# A helical minibinder against an Alphatristromavirus structural protein

An aspartate stands among methionines and isoleucines on one helix of this Alphatristromavirus structural protein, a negative charge beside a largely nonpolar surface. This case follows an 82-residue, four-helix minibinder modelled against that site. All structures and binding outcomes here are computed, and none is measured.

Target sequence: MSRTIEKLDKKIEEDVTRILELFHNVSTLECNTDLRCMLKKAKMIVELNKRLDELLFQLAFVYNTVVNSGDSVMRGMIEDIVDMMAQYGVITMTRWEMAVEKTVNYRKRMDRECRGNETRKA

Starting binder sequence: MDRRISRLFDDAIRAMRDPRASDEDVYRRYRRLLRAVLRADDLDGALEAWEETRRRYGGGPRVRMLFYVVRLAIAFRAWRRA

The two are predicted to dock like this:
Amino acid sequence: MSRTIEKLDKKIEEDVTRILELFHNVSTLECNTDLRCMLKKAKMIVELNKRLDELLFQLAFVYNTVVNSGDSVMRGMIEDIVDMMAQYGVITMTRWEMAVEKTVNYRKRMDRECRGNETRKA
Amino acid sequence: MDRRISRLFDDAIRAMRDPRASDEDVYRRYRRLLRAVLRADDLDGALEAWEETRRRYGGGPRVRMLFYVVRLAIAFRAWRRA
């Protein structure tokens, strides 16, 4: 658990640098009607959304872990990150809620597979 | 460098490392830092405080997340200003 949080925390740092770069580039690039520029901007938007999905899944995975362990400080800090992203229009709260649901379902599937099939007695 | 933000960083990190500090006290000190960063007039000074503090402290998960939250706050503040 502690090693998993540390690994995901490191990944989050790597993604933030790229996301901030993409946000800057998308926001400052004015293409008017230049089709080559518009394609370049669209590719950056696609990459930005891919990295946001990856970030939200990683944040949601850590969030689920710290909720289960009861680390209310980590929980609150993650909620503040999400709230800031929503305030600035980077995500919706619905997008965050879906990411959380995905990690809960992912963890349930992994736990079932690790413990074997249903023939084992509890 | 924004010295108030630097002091608020130190307060929050020391609380996170203090086994006697309650989660409520730790969260309160972290929130005080976050609010100061969100209201800072000198974002370059806030970033300098962030960088300098990061060089001084290694950290477990809470401290790493603290640096991440504050770095995002600075980035979004710079964005809104532009």

The aspartate is target D80. The binder's second helix lies beside it, while the fourth runs across target M74, M77, I81 and M84. Every mutation is in the binder, and each design is compared with its parent, the best design up to that point.

## V69A

Binder V69, on helix 4, rests against target I81. Placed in the starting design, V69A favorably shifts predicted binding. Alanine keeps the I81 contact, while binder M65 now reaches I81 too and binder R62 reaches target M77. The smaller side chain probably lets the helix settle closer. This design becomes the parent.

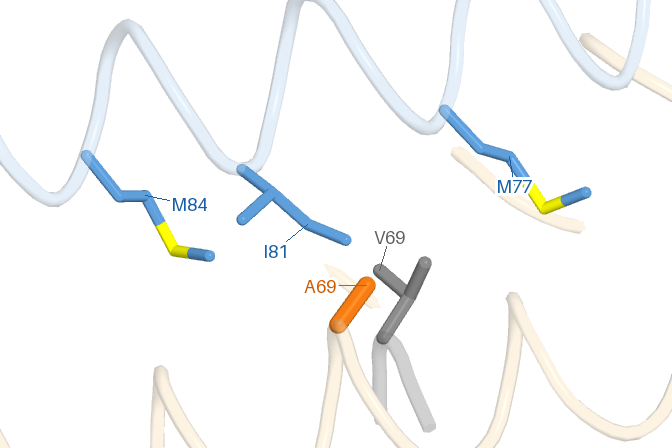
V69A beside target M77, I81 and M84, with the old side chain gray, the new one orange and target residues blue. In every panel, a dashed line is a polar contact in that particular model; only those that persist from model to model count as bonds in the text.

## M16Y, R31E and R64E

Binder M16 touches target M77, while R31 and R64 form salt bridges with target D80 and D9, respectively. Put simply, these mutations make the binder stick far less tightly in the prediction. Y16 finds no lasting partner, both bridges vanish, and E31 puts a negative charge beside D80. Facing acids with acids is a likely cost, although the three effects cannot be separated.

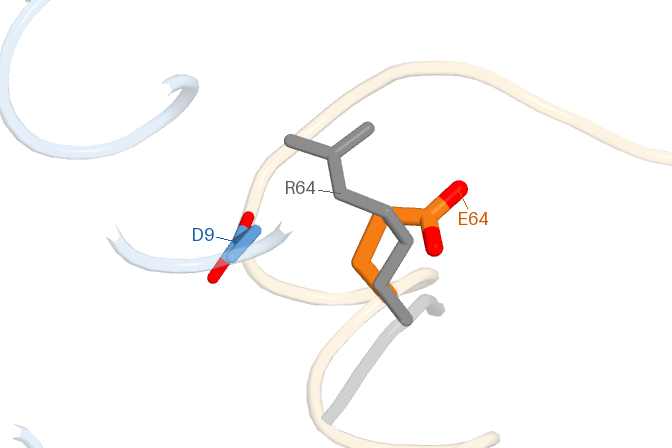
R64E beside target D9.

## M65I

Binder M65 reaches into a nonpolar pocket formed by target L59, M74, M77, I78 and I81. M65I leaves the predicted hold on the target looser than the parent's. Isoleucine retains M74, M77 and I78 but loses L59 and I81. Its branch next to the backbone may keep it from following the pocket's shape.

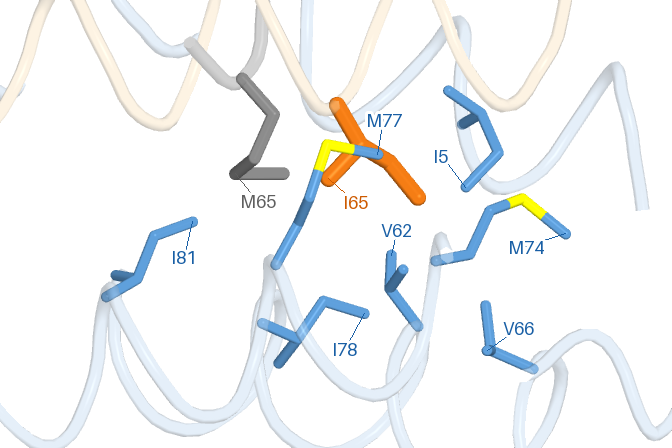
M65I among target residues including M74, M77, I78 and I81.

## R62N, L66I and Y68L

Binder R62 forms a salt bridge with target D71 and lies along V73, M74 and M77. Binder L66 grazes target M77, and Y68 covers target I12 and E13 while hydrogen-bonding to the backbone of D9. Taken together, the mutations badly hurt predicted binding. N62 keeps only target M74, I66 leans on M77, and L68 meets I12, V16 and I81. The new nonpolar contacts apparently cannot repay the lost salt bridge and hydrogen bond.

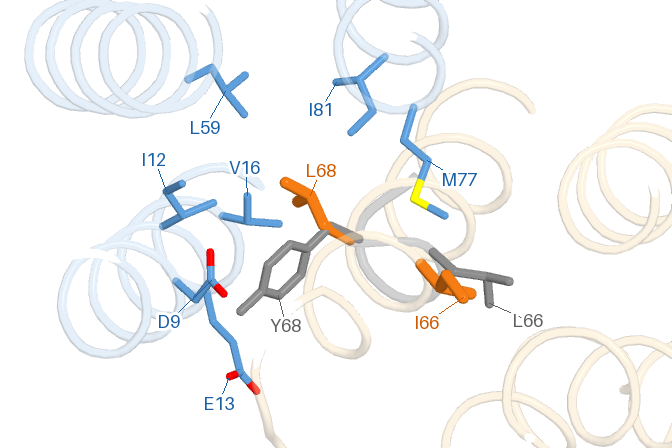
Y68L and L66I near target D9, I12, E13, V16, M77 and I81.

## D23Y, F76M and W79Y

Binder D23 hydrogen-bonds to target S72 and touches V73, close to the like charge of D71. Binder F76 sits against target M84, M85, Y88 and V90, and W79 against target F23 and Y88. With these mutations in place, the binder is predicted to underperform the parent. Y23 removes the charge conflict but also the hydrogen bond, M76 loses target V90, and Y79 trades target Y88 for S27. Any of these losses could contribute.

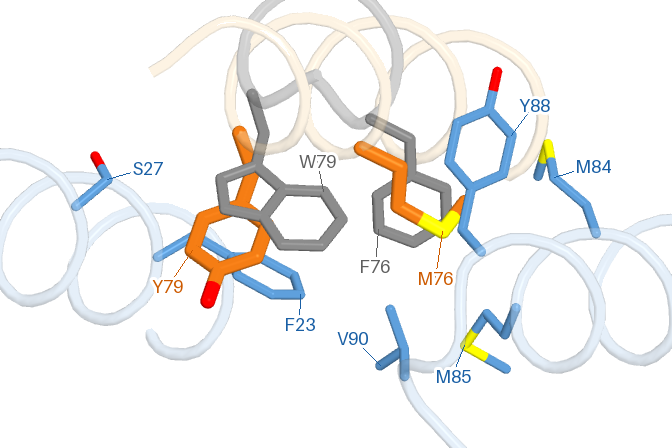
F76M and W79Y near target F23, S27, M84, M85, Y88 and V90.

## A69L, L72Y and F76L

Binder A69 touches target I81, L72 brushes target V16, L20, I81 and M84, and F76 occupies the patch around target M85. Placed in the parent, this trio unfavorably shifts computed binding. L69 adds target M77 and I78, Y72 reaches as far as the backbone of target L55, and L76 loses target V90. The whole binder shifts, and its Y30 loses the hydrogen bond to target D80. Extra bulk at 69 and 72 may force that movement, so added contacts need not mean a better fit.

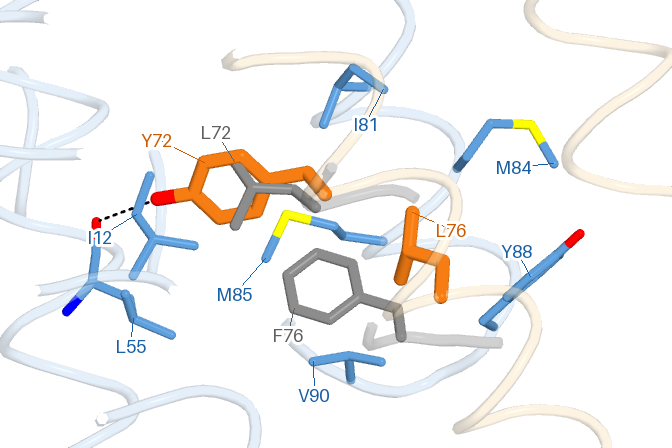
F76L and L72Y near target I12, L55, I81, M84 and V90, with the old binder laid onto the new pose.

## R17Q

Binder R17, on helix 1, has no persistent contact with the target. With R17Q, the modelled binder sticks about as tightly as before. Glutamine also stays clear of the target, which probably explains why the charge is dispensable. The parent still carries V69A alone.

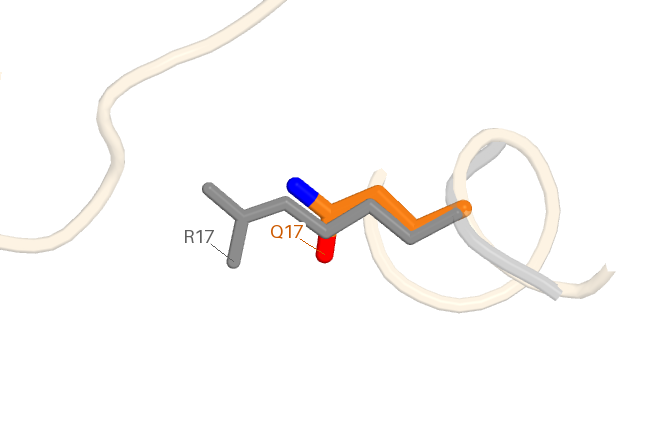
R17Q, with no target residue close enough to be drawn.

## V26T

Binder V26, on helix 2, lies against target V73. V26T leaves the predicted hold essentially as it was. Threonine has nearly the shape of valine and keeps the contact, suggesting that a hydroxyl is tolerated here. The parent is unchanged.

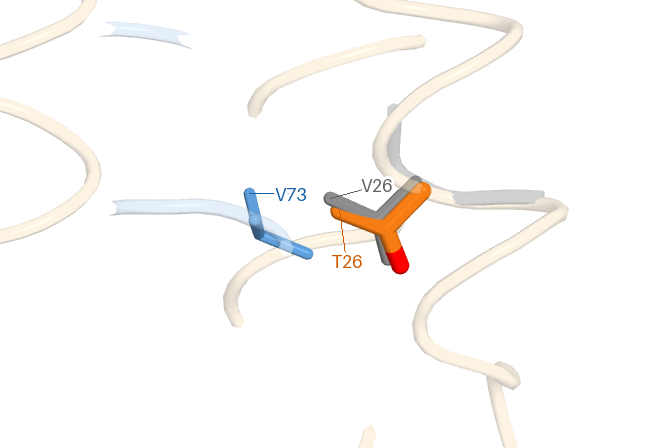
V26T beside target V73.

## D23P, Y27F and Y30H

Binder D23 hydrogen-bonds to target S72. Binder Y27 and Y30 both hydrogen-bond to target D80, resting on G76 and M77 respectively. As a set, the mutations hurt predicted binding severely. H30 preserves its bond to D80, but F27 has no hydroxyl to offer, and P23 only skims target S72 and V73. The missing hydrogen bonds plausibly loosen helix 2, though no single mutation can be blamed.

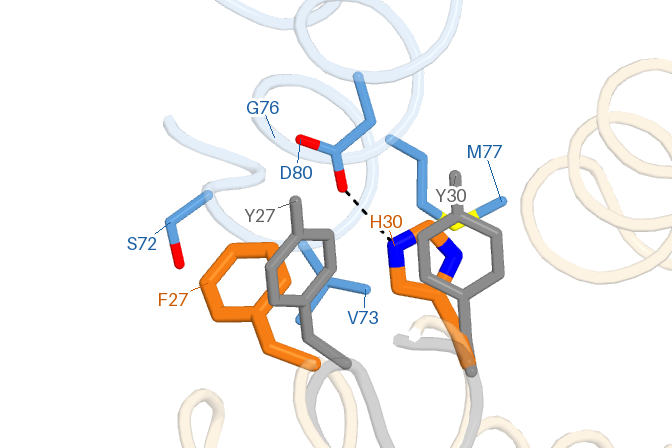
Y27F and Y30H near target S72, V73, G76, M77 and D80.

## Y27P, M65L and R77P

Binder Y27 bonds to target D80, M65 fills the pocket beside target I78, and R77 lightly touches target Y88. With all three replaced, the binder is expected to fall far short of the parent. L65 still meets target M77, I78 and I81, but neither proline holds a contact. Proline lacks the amide hydrogen that a helix needs, so distortion of helices 2 and 4 may compound the lost D80 bond.

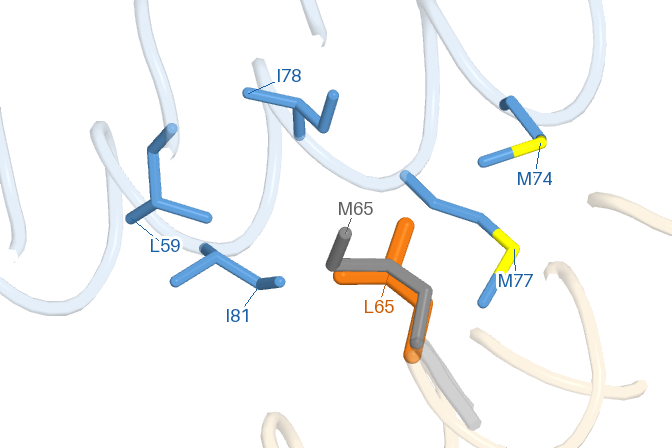
M65L among target L59, M74, M77, I78 and I81.

## D11S

Binder D11, on helix 1, makes no sustained target contact. Placed in the parent, D11S leaves predicted binding about where it was. Serine finds no partner either, as expected for a position outside the interface, and the mutation is not kept.

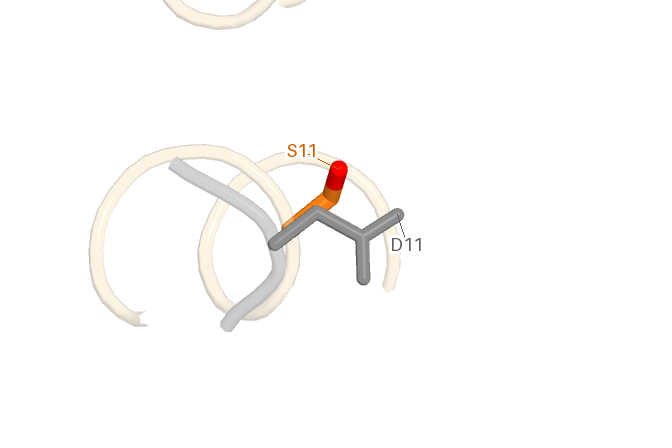
D11S, with no target residue near enough to be shown.

## V26T, A75G and W79T

Binder V26 touches target V73, A75 grazes target L20, and W79 lies against target F23 and Y88. Put simply, this combination makes the binder stick more tightly in the model. T26 and G75 keep similar contacts, while T79 gives up Y88, retains F23 and hydrogen-bonds to target H24. Binder L72 and F76 now both press on target L20, and L72 also sits more firmly on I81.

V26T alone makes little difference, so the gain probably comes from A75G, W79T or both. Less bulk may let this end of helix 4 approach the target. All three mutations join V69A in the new parent.

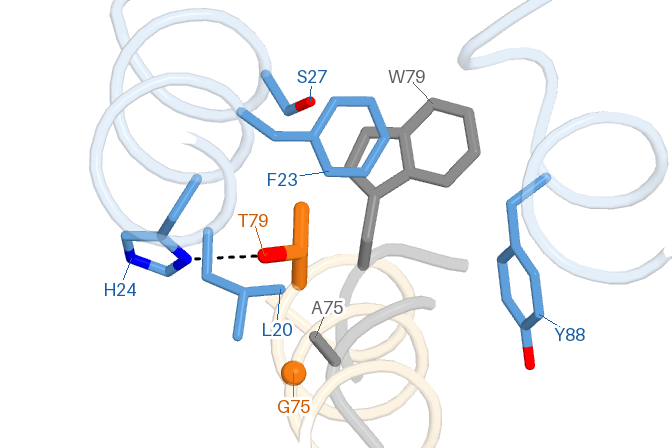
W79T and A75G near target L20, F23, H24, S27 and Y88.

## M65L

Binder M65 still spans target L59, M74, M77, I78 and I81. M65L leaves the computed hold much like the parent's, and methionine stays. Leucine loses L59 but, unlike isoleucine, keeps I81, perhaps because it branches farther from the backbone. This tolerance, though seen in a different parent, points to the prolines as the main problem in the earlier design containing M65L.

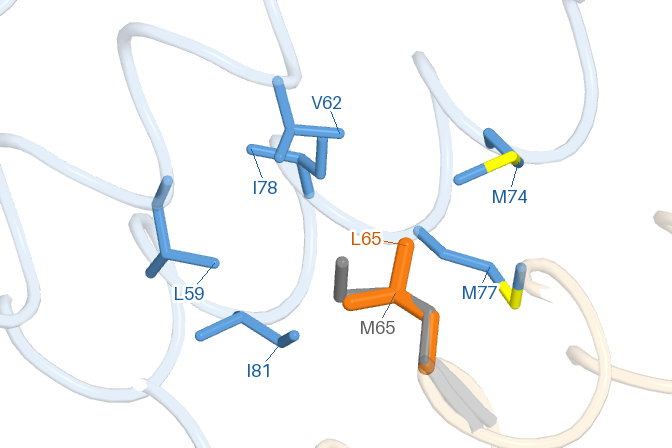
M65L beside target residues including L59, M74, M77, I78 and I81.

## T26S

Binder T26 rests against target V73. As for T26S, it does not appreciably change predicted binding. Serine lacks the methyl group and only brushes V73, so this contact seems to contribute little. The parent keeps threonine.

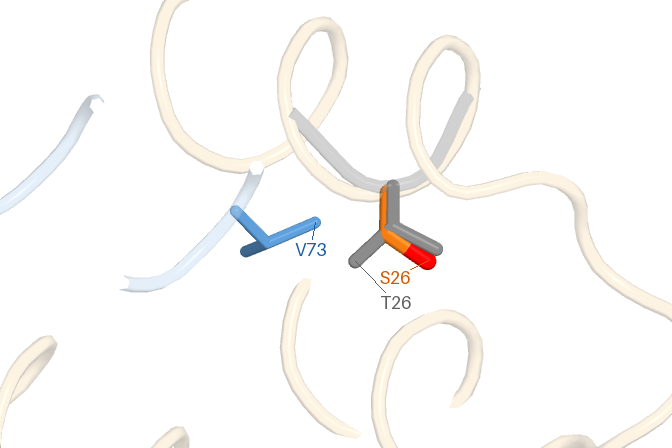
T26S beside target V73.

## R71G

Binder R71 lies across target L20. With R71G in place, the binder is predicted to underperform the parent. Glycine scarcely reaches L20, and binder T79 loses its contact and hydrogen bond with target H24. Arginine's long carbon chain probably provides useful packing, and glycine may also make the helix less steady.

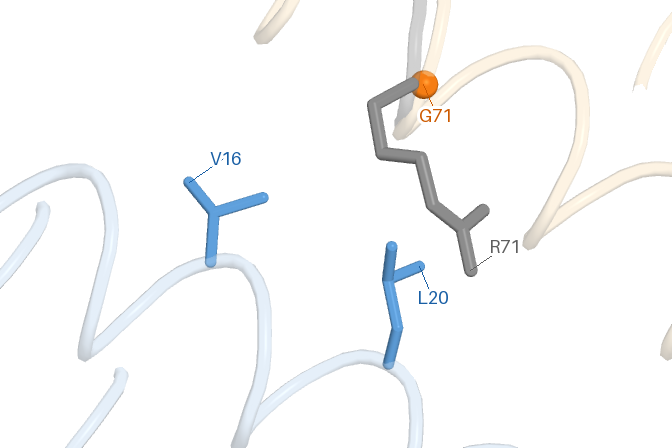
R71G near target V16 and L20.

## Y68H

Binder Y68 covers target I12 and E13 and hydrogen-bonds to the backbone of D9. Placed in the parent, Y68H leaves modelled binding roughly where it was. Histidine covers the same residues and also bonds to D9, suggesting that either polar ring can serve. The mutation is not carried forward.

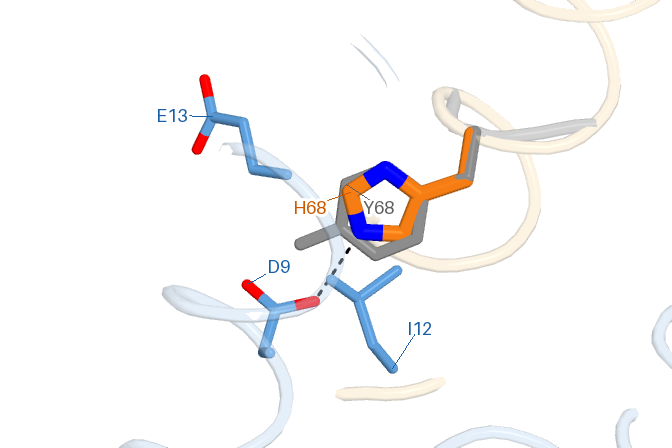
Y68H beside target D9, I12 and E13.

## The resulting binder

The best design overall carries V26T, V69A, A75G and W79T. Its interface is modelled with confidence, and it is predicted to bind far better than the starting design.

Final binder sequence: MDRRISRLFDDAIRAMRDPRASDEDTYRRYRRLLRAVLRADDLDGALEAWEETRRRYGGGPRVRMLFYAVRLAIGFRATRRA

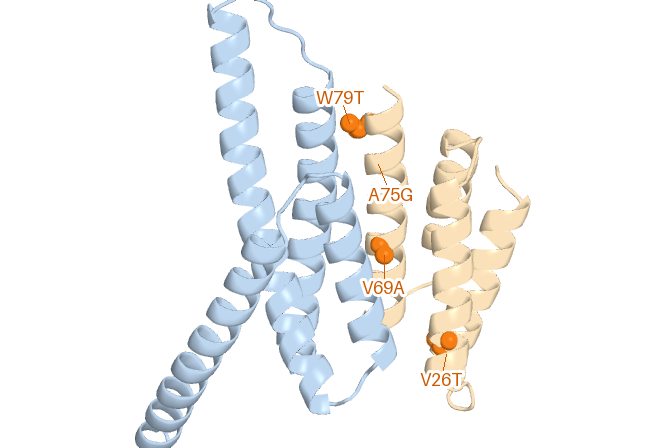
The final complex, with the target pale blue, the binder pale orange and the side chains that differ from the start as orange spheres.

## What this target wants from a binder

The predictions favor a closely fitted helix 4 with methionine or leucine at binder position 65, alanine at 69 against target I81, and a long side chain at 71 over target L20. Glycine at 75 and threonine at 79, facing target H24, are favored as a pair. L72 and F76 complete the nonpolar core, although neither is varied alone.

Around that core, the favored designs answer the target's acids with arginines and hydrogen-bond donors. Binder Y27, Y30 and R31 meet target D80, R62 meets target D71, and R64 and a tyrosine or histidine at 68 meet target D9. Support for most of these comes from combined mutations. Binder positions 11, 17 and 26 tolerate the polar replacements tried.

The predictions disfavor isoleucine at 65 and glycine at 71. Less directly, they argue against acids at 31 and 64, added bulk at 69 and 72, and prolines within the contacting helices.